# Reading a nanobody interface on a bacteriocin immunity protein

The target is a bacteriocin immunity protein from Lacticaseibacillus, or possibly one domain of it. The site is a helical surface that mixes charged, polar and hydrophobic side chains.

Target sequence: MDISKKLSEQQQSVSDLIHELYNCLAQADDPKTKDIRESLMRAYQHIGQRDPVVVANKLANYLHFTGYNEKIKFTESELELITQISQIGQHAGLNGSYRAWYGDKSQF

The binder is a 120-residue nanobody that starts as: QVQLVESGGALVQPGGSLRLSCAASGRISSISSMRWYRQAPGKEREWVAYIPRGIFPPLYEDSVKGRFTISRDDARNTVYLQMNSLKPEDTAVYYCAAVPLAGGIRTFYWGQGTQVTVSS

Predicted structure:
Amino acid sequence: MDISKKLSEQQQSVSDLIHELYNCLAQADDPKTKDIRESLMRAYQHIGQRDPVVVANKLANYLHFTGYNEKIKFTESELELITQISQIGQHAGLNGSYRAWYGDKSQF
Amino acid sequence: QVQLVESGGALVQPGGSLRLSCAASGRISSISSMRWYRQAPGKEREWVAYIPRGIFPPLYEDSVKGRFTISRDDARNTVYLQMNSLKPEDTAVYYCAAVPLAGGIRTFYWGQGTQVTVSS
Repeated sequence: MDISKKLSEQQQSVSDLIHELYNCLAQADDPKTKDIRESLMRAYQHIGQRDPVVVANKLANYLHFTGYNEKIKFTESELELITQISQIGQHAGLNGSYRAWYGDKSQF
Repeated sequence: QVQLVESGGALVQPGGSLRLSCAASGRISSISSMRWYRQAPGKEREWVAYIPRGIFPPLYEDSVKGRFTISRDDARNTVYLQMNSLKPEDTAVYYCAAVPLAGGIRTFYWGQGTQVTVSS
């Protein structure tokens, strides 16, 4: 498989999850999710220049950590989207070249 | 569940323009993303353009950036691909694809394609 084609397919899959999660959170318009929403927008804007599996991993870790620390009550739909992001991102650490900064939105 | 019908494919000269349409049987506002793919003879189908629902901007394959524009009209349940500065290498069958709004399972729906030929 051509590497550029593989990244495009994964970029689109992660992009779907990012914008759907953003749409759910924006509809609720909860101030507690403002930083999460900004991080999702930033991740989307950079997806074309980054490894989508690594982006998904960083997002999943960030969402889990921040959701717990800010006591955010994600809906069932939001949790399902976060779970799918996490499932894609689970493969990022297998390369050994990745480090996550939990809770740090600047990594996006 | 979603049927997609592409139209607008034609024979055009290099440098020309063409607008493809993809009509959907359902409300495209319920569809998470709409996409265009293309398949040239003897090659694998490749992604061309992506447009999500909501406020996020479209994404494009590098070879078409600046030449192609994807757009959606939710009221008409239609997605468009405006193709400018066409090159012979753009010759392909163009397919519309839809990914519905769904919680956990992403299902692709495909149109049957429309032929674009760029030749002098």

Numbering runs sequentially along each chain and follows no antibody scheme. All structures and changes in binding here are computed, not measured. Each step makes substitutions in the template, meaning the best design so far.

## The binding loops around target Asp16 and His19

Step 1 combines R35T, P52N and P57Y. Binder Arg35 forms a salt bridge with target Asp16 and a hydrogen bond with Gln12. Pro52 rests on target His19, while Pro57 lies against target Tyr44 and hydrogen-bonds to it through the backbone. Carrying these substitutions, the binder is predicted to bind far worse than the template. No reliable pose emerges, so the loss cannot be traced to one contact.

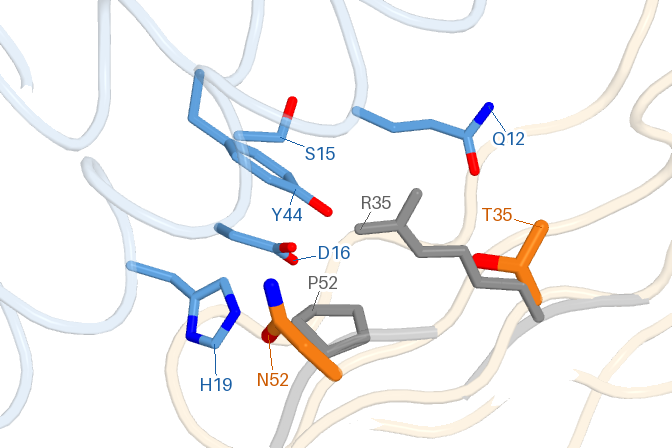
R35T and P52N laid onto the template's pose, with old side chains gray, new ones orange and target residues, including Gln12, Asp16 and His19, blue. The close-ups each come from a single predicted structure, whose polar contacts are dashed; some don't hold up in repeat predictions, and the text doesn't count them.

Step 2 examines P57L and R106W, replacing the proline on target Tyr44 and a second arginine paired with target Asp16. Predicted binding is greatly diminished, and the variant cannot be placed with confidence. Proline restricts the backbone, so its removal may loosen the CDR2 loop, though the bulky tryptophan could also contribute.

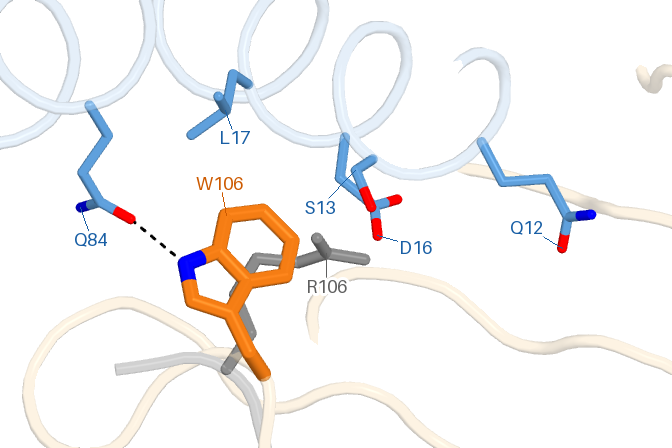
R106W near target Ser13, Asp16 and Leu17.

Step 3 pairs S32Y with R106L. Binder Ser32 hydrogen-bonds to target His19 and Glu20, and Arg106 pairs with target Asp16. The computed change in binding is a large decrease, with no dependable pose. Tyrosine may be too long to put its hydroxyl where serine does, but its effect is not isolated.

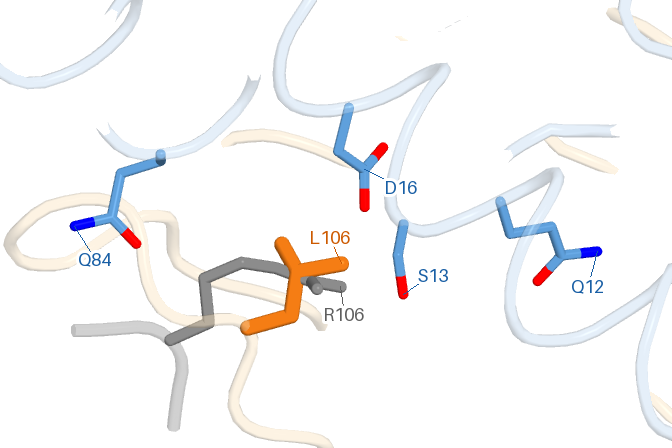
R106L near target Gln12, Ser13 and Asp16.

Step 4 makes R35Y, I55Q and G103S. Arg35 engages target Gln12 and Asp16, Ile55 lies against target Tyr22 and Met41, and Gly103 grazes target Glu80 and Gln84. Predicted affinity falls far below the template's. The new contacts are uncertain, but tyrosine cannot supply arginine's positive charge, which is one plausible cost.

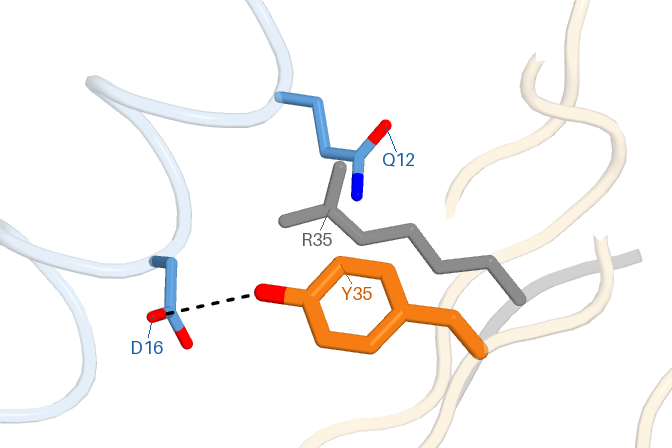
R35Y beside target Gln12 and Asp16.

Step 5 introduces S29F, S33T and F108Y. Of the old residues, only Ser33 has a steady contact, a hydrogen bond to target Asp16. The substitutions are expected to make the binder far inferior to the template, and no clear pose results. Threonine keeps a hydroxyl, so the contacts offer no simple explanation. Its extra methyl group may crowd the site, or the other changes may disturb the loops.

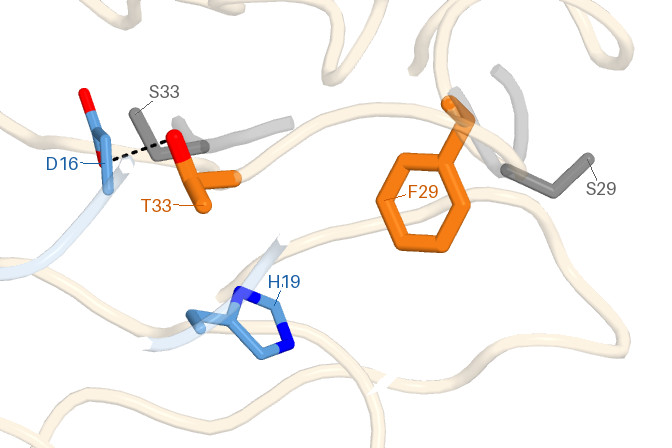
S33T and S29F, with target Asp16 and His19.

## CDR2 and its neighbours, from target Tyr44 to Asp16

Step 6 tries F56Y and P58Y. Binder Phe56 nestles among target Ile18, His19, Tyr22, Met41 and Tyr44, whereas Pro58 only brushes that last tyrosine. Carrying both, the binder is severely impaired in predicted binding, and its position is unresolved. The largely nonpolar patch may accept a hydroxyl poorly, and losing a proline may reshape the loop.

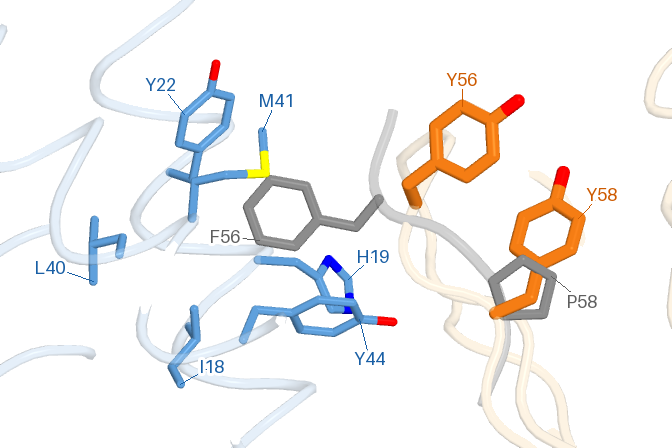
F56Y and P58Y laid onto the template's pose, near target Tyr22, Met41 and Tyr44.

Step 7 combines Y50N with F56V. Binder Tyr50 lies across target Gln12, Ser15, Asp16 and Tyr44, hydrogen-bonding to Asp16 and His19, while Phe56 fills the patch just described. The variant is predicted to bind far worse than the template. No trustworthy pose is found, plausibly because two short side chains cannot cover the surface of two aromatic rings.

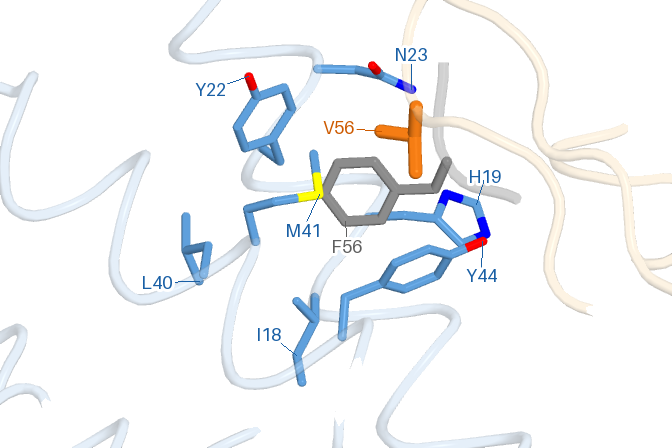
F56V among target Ile18, His19, Tyr22, Met41 and Tyr44.

Step 8 examines R35Q, P57L and G103Q. Arg35 holds target Gln12 and Asp16, Pro57 meets target Tyr44, and Gly103 skims target Glu80 and Gln84. Modelled binding is sharply diminished, leaving no settled pose. Glutamine can form hydrogen bonds but no salt bridge, which may matter alongside the changes to both loops.

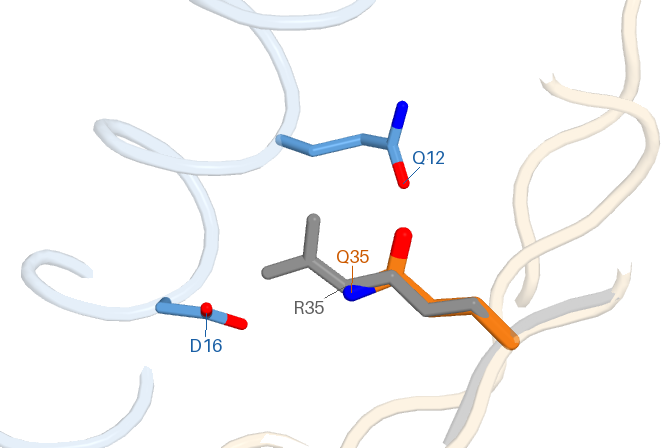
R35Q laid onto the template's pose, beside target Gln12 and Asp16.

Step 9 makes Y50W, F56L and G103A, changing both rings that contact target Tyr44 and the glycine near target Gln84. The predicted effect is a large decrease in binding, again without a reliable pose. Tryptophan is still aromatic and leucine still hydrophobic, so exact shape may count here, although the alanine cannot be excluded as a cause.

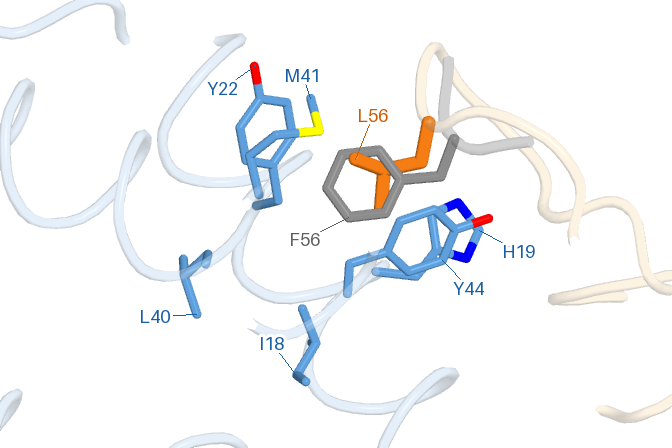
F56L among target His19, Tyr22, Met41 and Tyr44.

Step 10 pairs S32V with P57M. Ser32 bonds to target His19 and Glu20, and Pro57 sits on target Tyr44. Computed affinity drops steeply relative to the template, and the new contacts cannot be assigned. Valine lacks serine's hydroxyl and methionine lacks proline's rigidity, so either could be responsible.

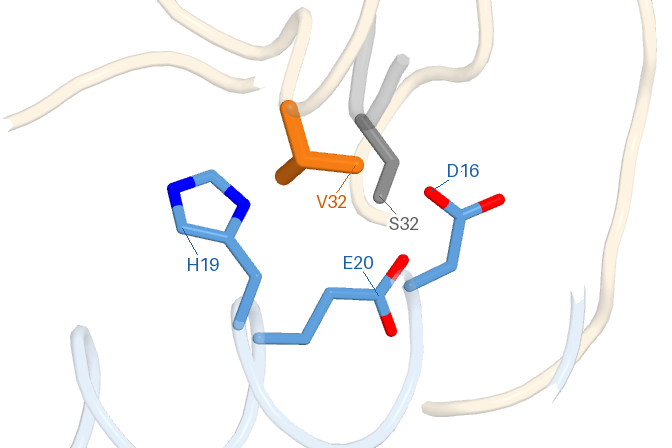
S32V near target Asp16, His19 and Glu20.

## CDR1 and CDR3 beside target Asp16

Step 11 introduces S33T and R106S. Both old residues engage target Asp16, by a hydrogen bond and a salt bridge respectively. The pair is expected to leave the binder far inferior to the template, with no convincing pose. S33T also features in step 5, which casts suspicion on it without isolating it. The template is still the starting design.

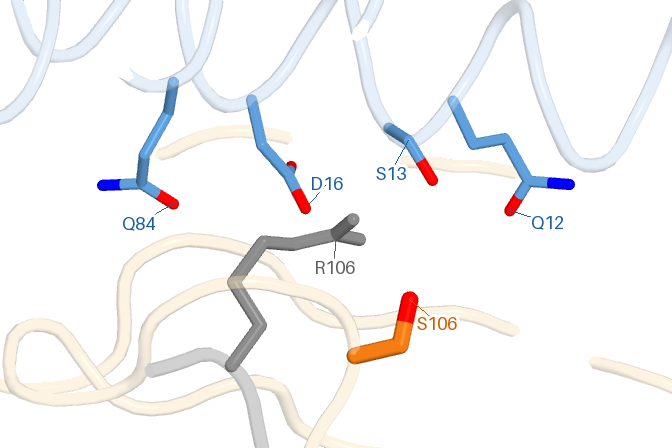
R106S laid onto the template's pose, near target Ser13 and Asp16.

Step 12 tries P100E and R106F. Pro100 has no steady target contact, and Arg106 forms its salt bridge with target Asp16. Carrying both, the binder is improved in predicted binding and becomes the template.

Phe106 lies against target Ser13, Asp16 and Leu17, and binder Leu101 gains contact with the latter two. Glu100 finds no steady partner. The added packing probably outweighs the lost salt bridge, though the two substitutions are not separated. Arginine is evidently dispensable at 106, so the losses in steps 2, 3 and 11 may reflect the particular replacements or their companions.

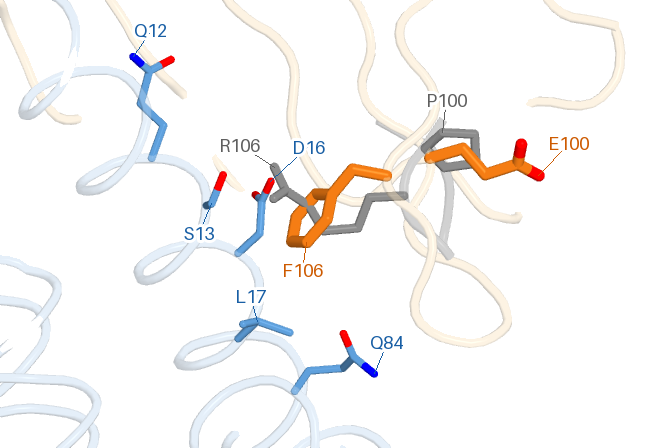
R106F and P100E, with target Ser13, Asp16 and Leu17.

Step 13 combines S32N, S33N and G104R. Ser32 bonds to target His19 and Glu20, Ser33 bonds to target Asp16, and Gly104 lightly touches target Glu80 and Gln84. This binder is predicted to bind far worse than the template and has no well-defined pose. Asparagine is polar too, so small size may matter at the serines, or the loop may not accommodate arginine in place of glycine.

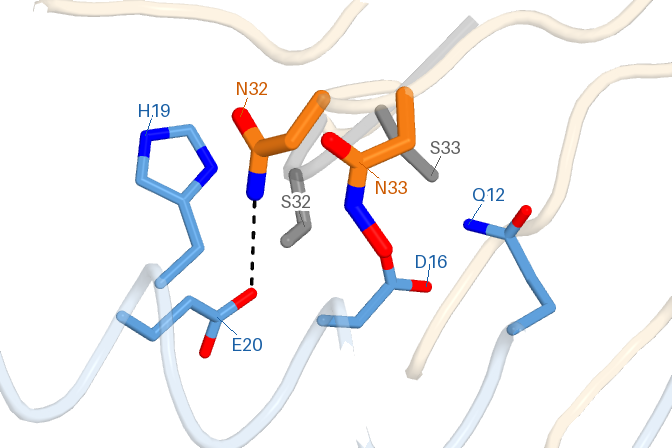
S32N and S33N near target Asp16, His19 and Glu20.

## Binder position 59 and the surface around target Tyr44

Step 14 examines I55P, L59Q and A102R. In the template, Ile55 rests on target Tyr22, Leu59 rests on target Tyr44, and Ala102 has no steady contact. Predicted binding is enhanced, and all three substitutions are carried forward.

Gln59 keeps the contact with target Tyr44 and adds hydrogen bonds to target Gln11 and Ser15. Pro55 only grazes target Asn23, Arg102 has no steady partner, and binder Arg53 loses a backbone hydrogen bond to target His19. Glutamine plausibly suits this mixed surface because its methylene groups can pack while its amide bonds, but the gain belongs to the set.

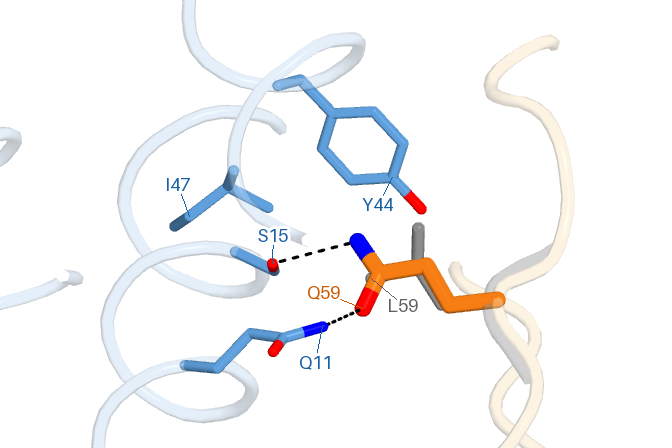
L59Q among target Gln11, Ser15, Tyr44 and Ile47.

Step 15 makes I28T, Q59L and F106R. Ile28 has no steady contact, Gln59 bonds to target Gln11 and Ser15, and Phe106 covers target Ser13, Asp16 and Leu17. The computed change is a large decrease in binding, so the template stays.

Leu59 touches target Tyr44 and Ile47 but cannot make glutamine's hydrogen bonds. Arg106 regains the salt bridge with target Asp16 and bonds to Ser13. Elsewhere, Ser32 loses its bond to target Glu20, and Leu101 leaves target Leu17. The restored charge pair apparently does not repay these losses.

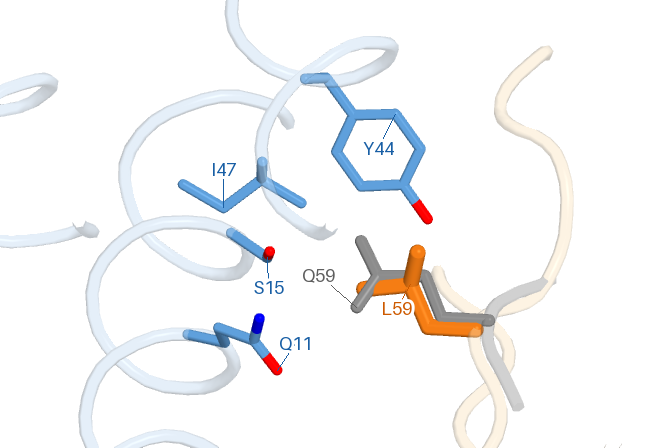
Q59L beside target Gln11, Ser15, Tyr44 and Ile47.

Step 16 combines I28T and Q59L with E100R. Of the old residues, only Gln59 steadily engages the target, at Gln11, Ser15 and Tyr44. Predicted affinity decreases relative to the template, which is retained.

Leu59 now touches only target Ile47, and neither Thr28 nor Arg100 has a steady contact. Binder Arg53 gains a backbone bond to target His19, while Ser32 loses a bond to it. Losing glutamine's hydrogen bonds is a plausible cost shared with step 15, and the larger drop there suggests that F106R costs more than E100R.

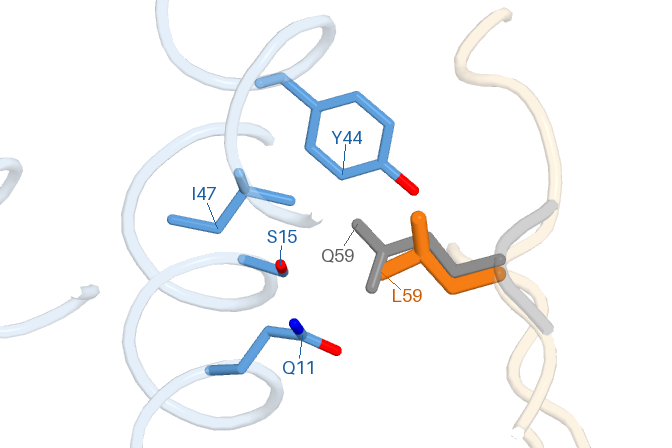
Q59L with target Gln11, Ser15, Tyr44 and Ile47.

## The centre of the interface and its flanks

Step 17 introduces S32Q, Y50N and G104D. Ser32 bonds to target His19 and Glu20, Tyr50 spans target Gln12, Ser15, Asp16 and Tyr44, and Gly104 skims target Glu80 and Gln84. The binder is expected to be far inferior to the template, and no secure pose is found. As in step 7, removing the central tyrosine may be costly, and the new aspartate could also repel target Glu80.

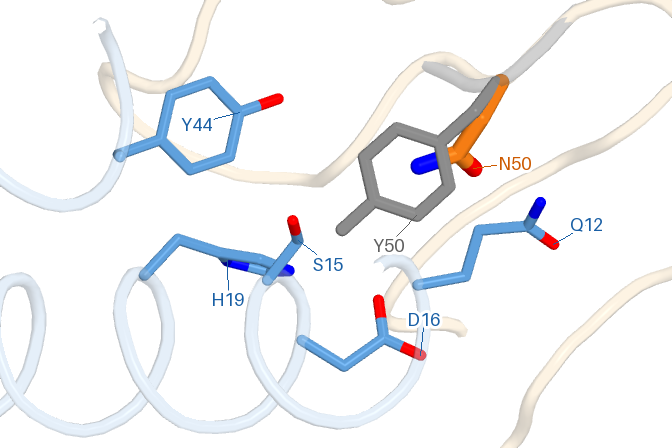
Y50N laid onto the template's pose, near target Ser15, Asp16, His19 and Tyr44.

Step 18 tries R53Y and F56Y. Arg53 forms a salt bridge with target Glu20, and Phe56 sits among target His19, Tyr22, Met41 and Tyr44. Carrying both, the binder is greatly impaired in predicted binding, and the template stays. The modelled pose changes: Tyr53 has no steady contact, and Tyr56 lies on target Lys6, Leu7 and Ser8. This suggests that the salt bridge, the unmodified phenyl ring or both help to set the binder's orientation.

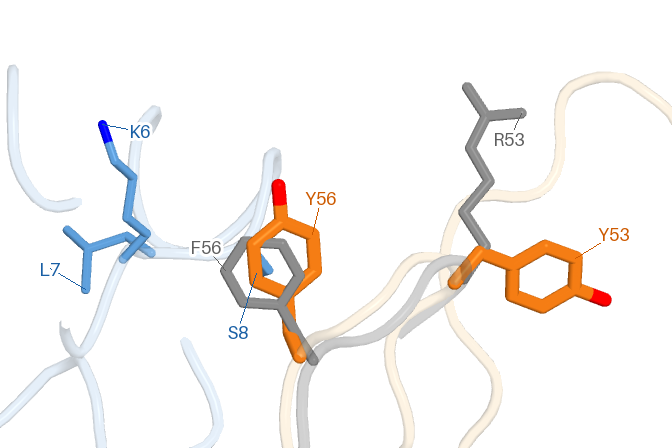
F56Y and R53Y, with the template laid onto the new pose near target Lys6, Leu7 and Ser8.

Step 19 combines I28T, T107E and F108I. None of the old residues steadily contacts the target. With these substitutions, the binder is predicted to bind better than the template and replaces it.

The new residues make no steady contact either. However, Gly104 gains a backbone hydrogen bond to target Gln84, and Phe106 reaches target Glu20 and Leu81. Binder Arg35 and Tyr37 lose hydrogen bonds to target Gln12, and Leu101 loses target Leu17. The benefit is presumably indirect, perhaps a repositioning of CDR3, and no single substitution can be credited.

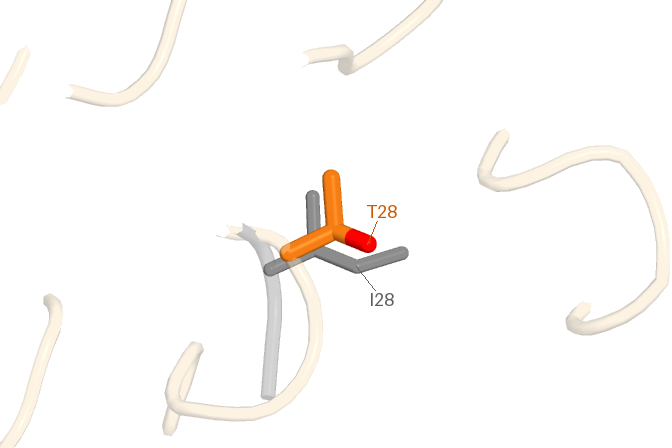
I28T, with no target residue close enough to be drawn.

## The whole interface

The design from step 19 is the best overall and is predicted to bind far better than the start, with a confidently modelled interface. It carries I28T, I55P, L59Q, P100E, A102R, R106F, T107E and F108I.

Final sequence: QVQLVESGGALVQPGGSLRLSCAASGRTSSISSMRWYRQAPGKEREWVAYIPRGPFPPQYEDSVKGRFTISRDDARNTVYLQMNSLKPEDTAVYYCAAVELRGGIFEIYWGQGTQVTVSS

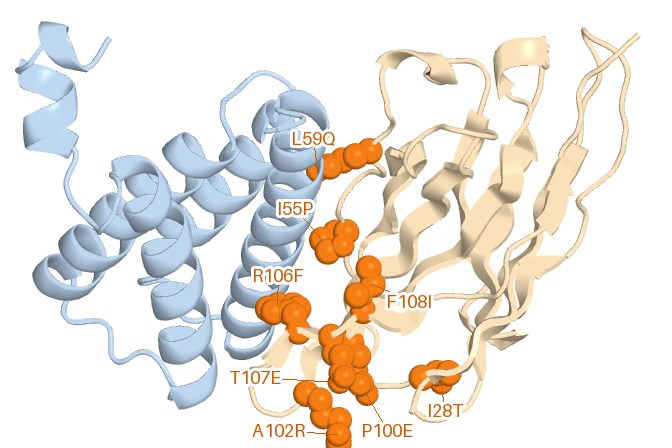
The final complex, with the target pale blue, the binder pale orange and side chains that differ from the start as orange spheres.

The predictions favor a binder that meets target Asp16, His19 and Glu20 with small hydroxyl side chains at 32 and 33, and pairs the two acids with arginines at 35 and 53. They favor keeping tyrosine at 50 for both packing and hydrogen bonding, phenylalanine at 56 against target Tyr22 and Met41, and prolines at 52 and 57 beside target Tyr44. In the framework, binder Glu44 pairs with target Lys5, and Trp47 rests on target Gln12.

Around this core, the favored designs have glutamine at 59 to reach target Gln11 and Ser15, phenylalanine at 106 to cover target Leu17 and Leu81, and glycine at 104 beside target Gln84. The predictions argue against enlarging the two serines, removing the charge at 35 or 53, altering the core rings and prolines, or returning to leucine at 59. Because every step changes several residues, these preferences rest on combinations and are less certain for any one position.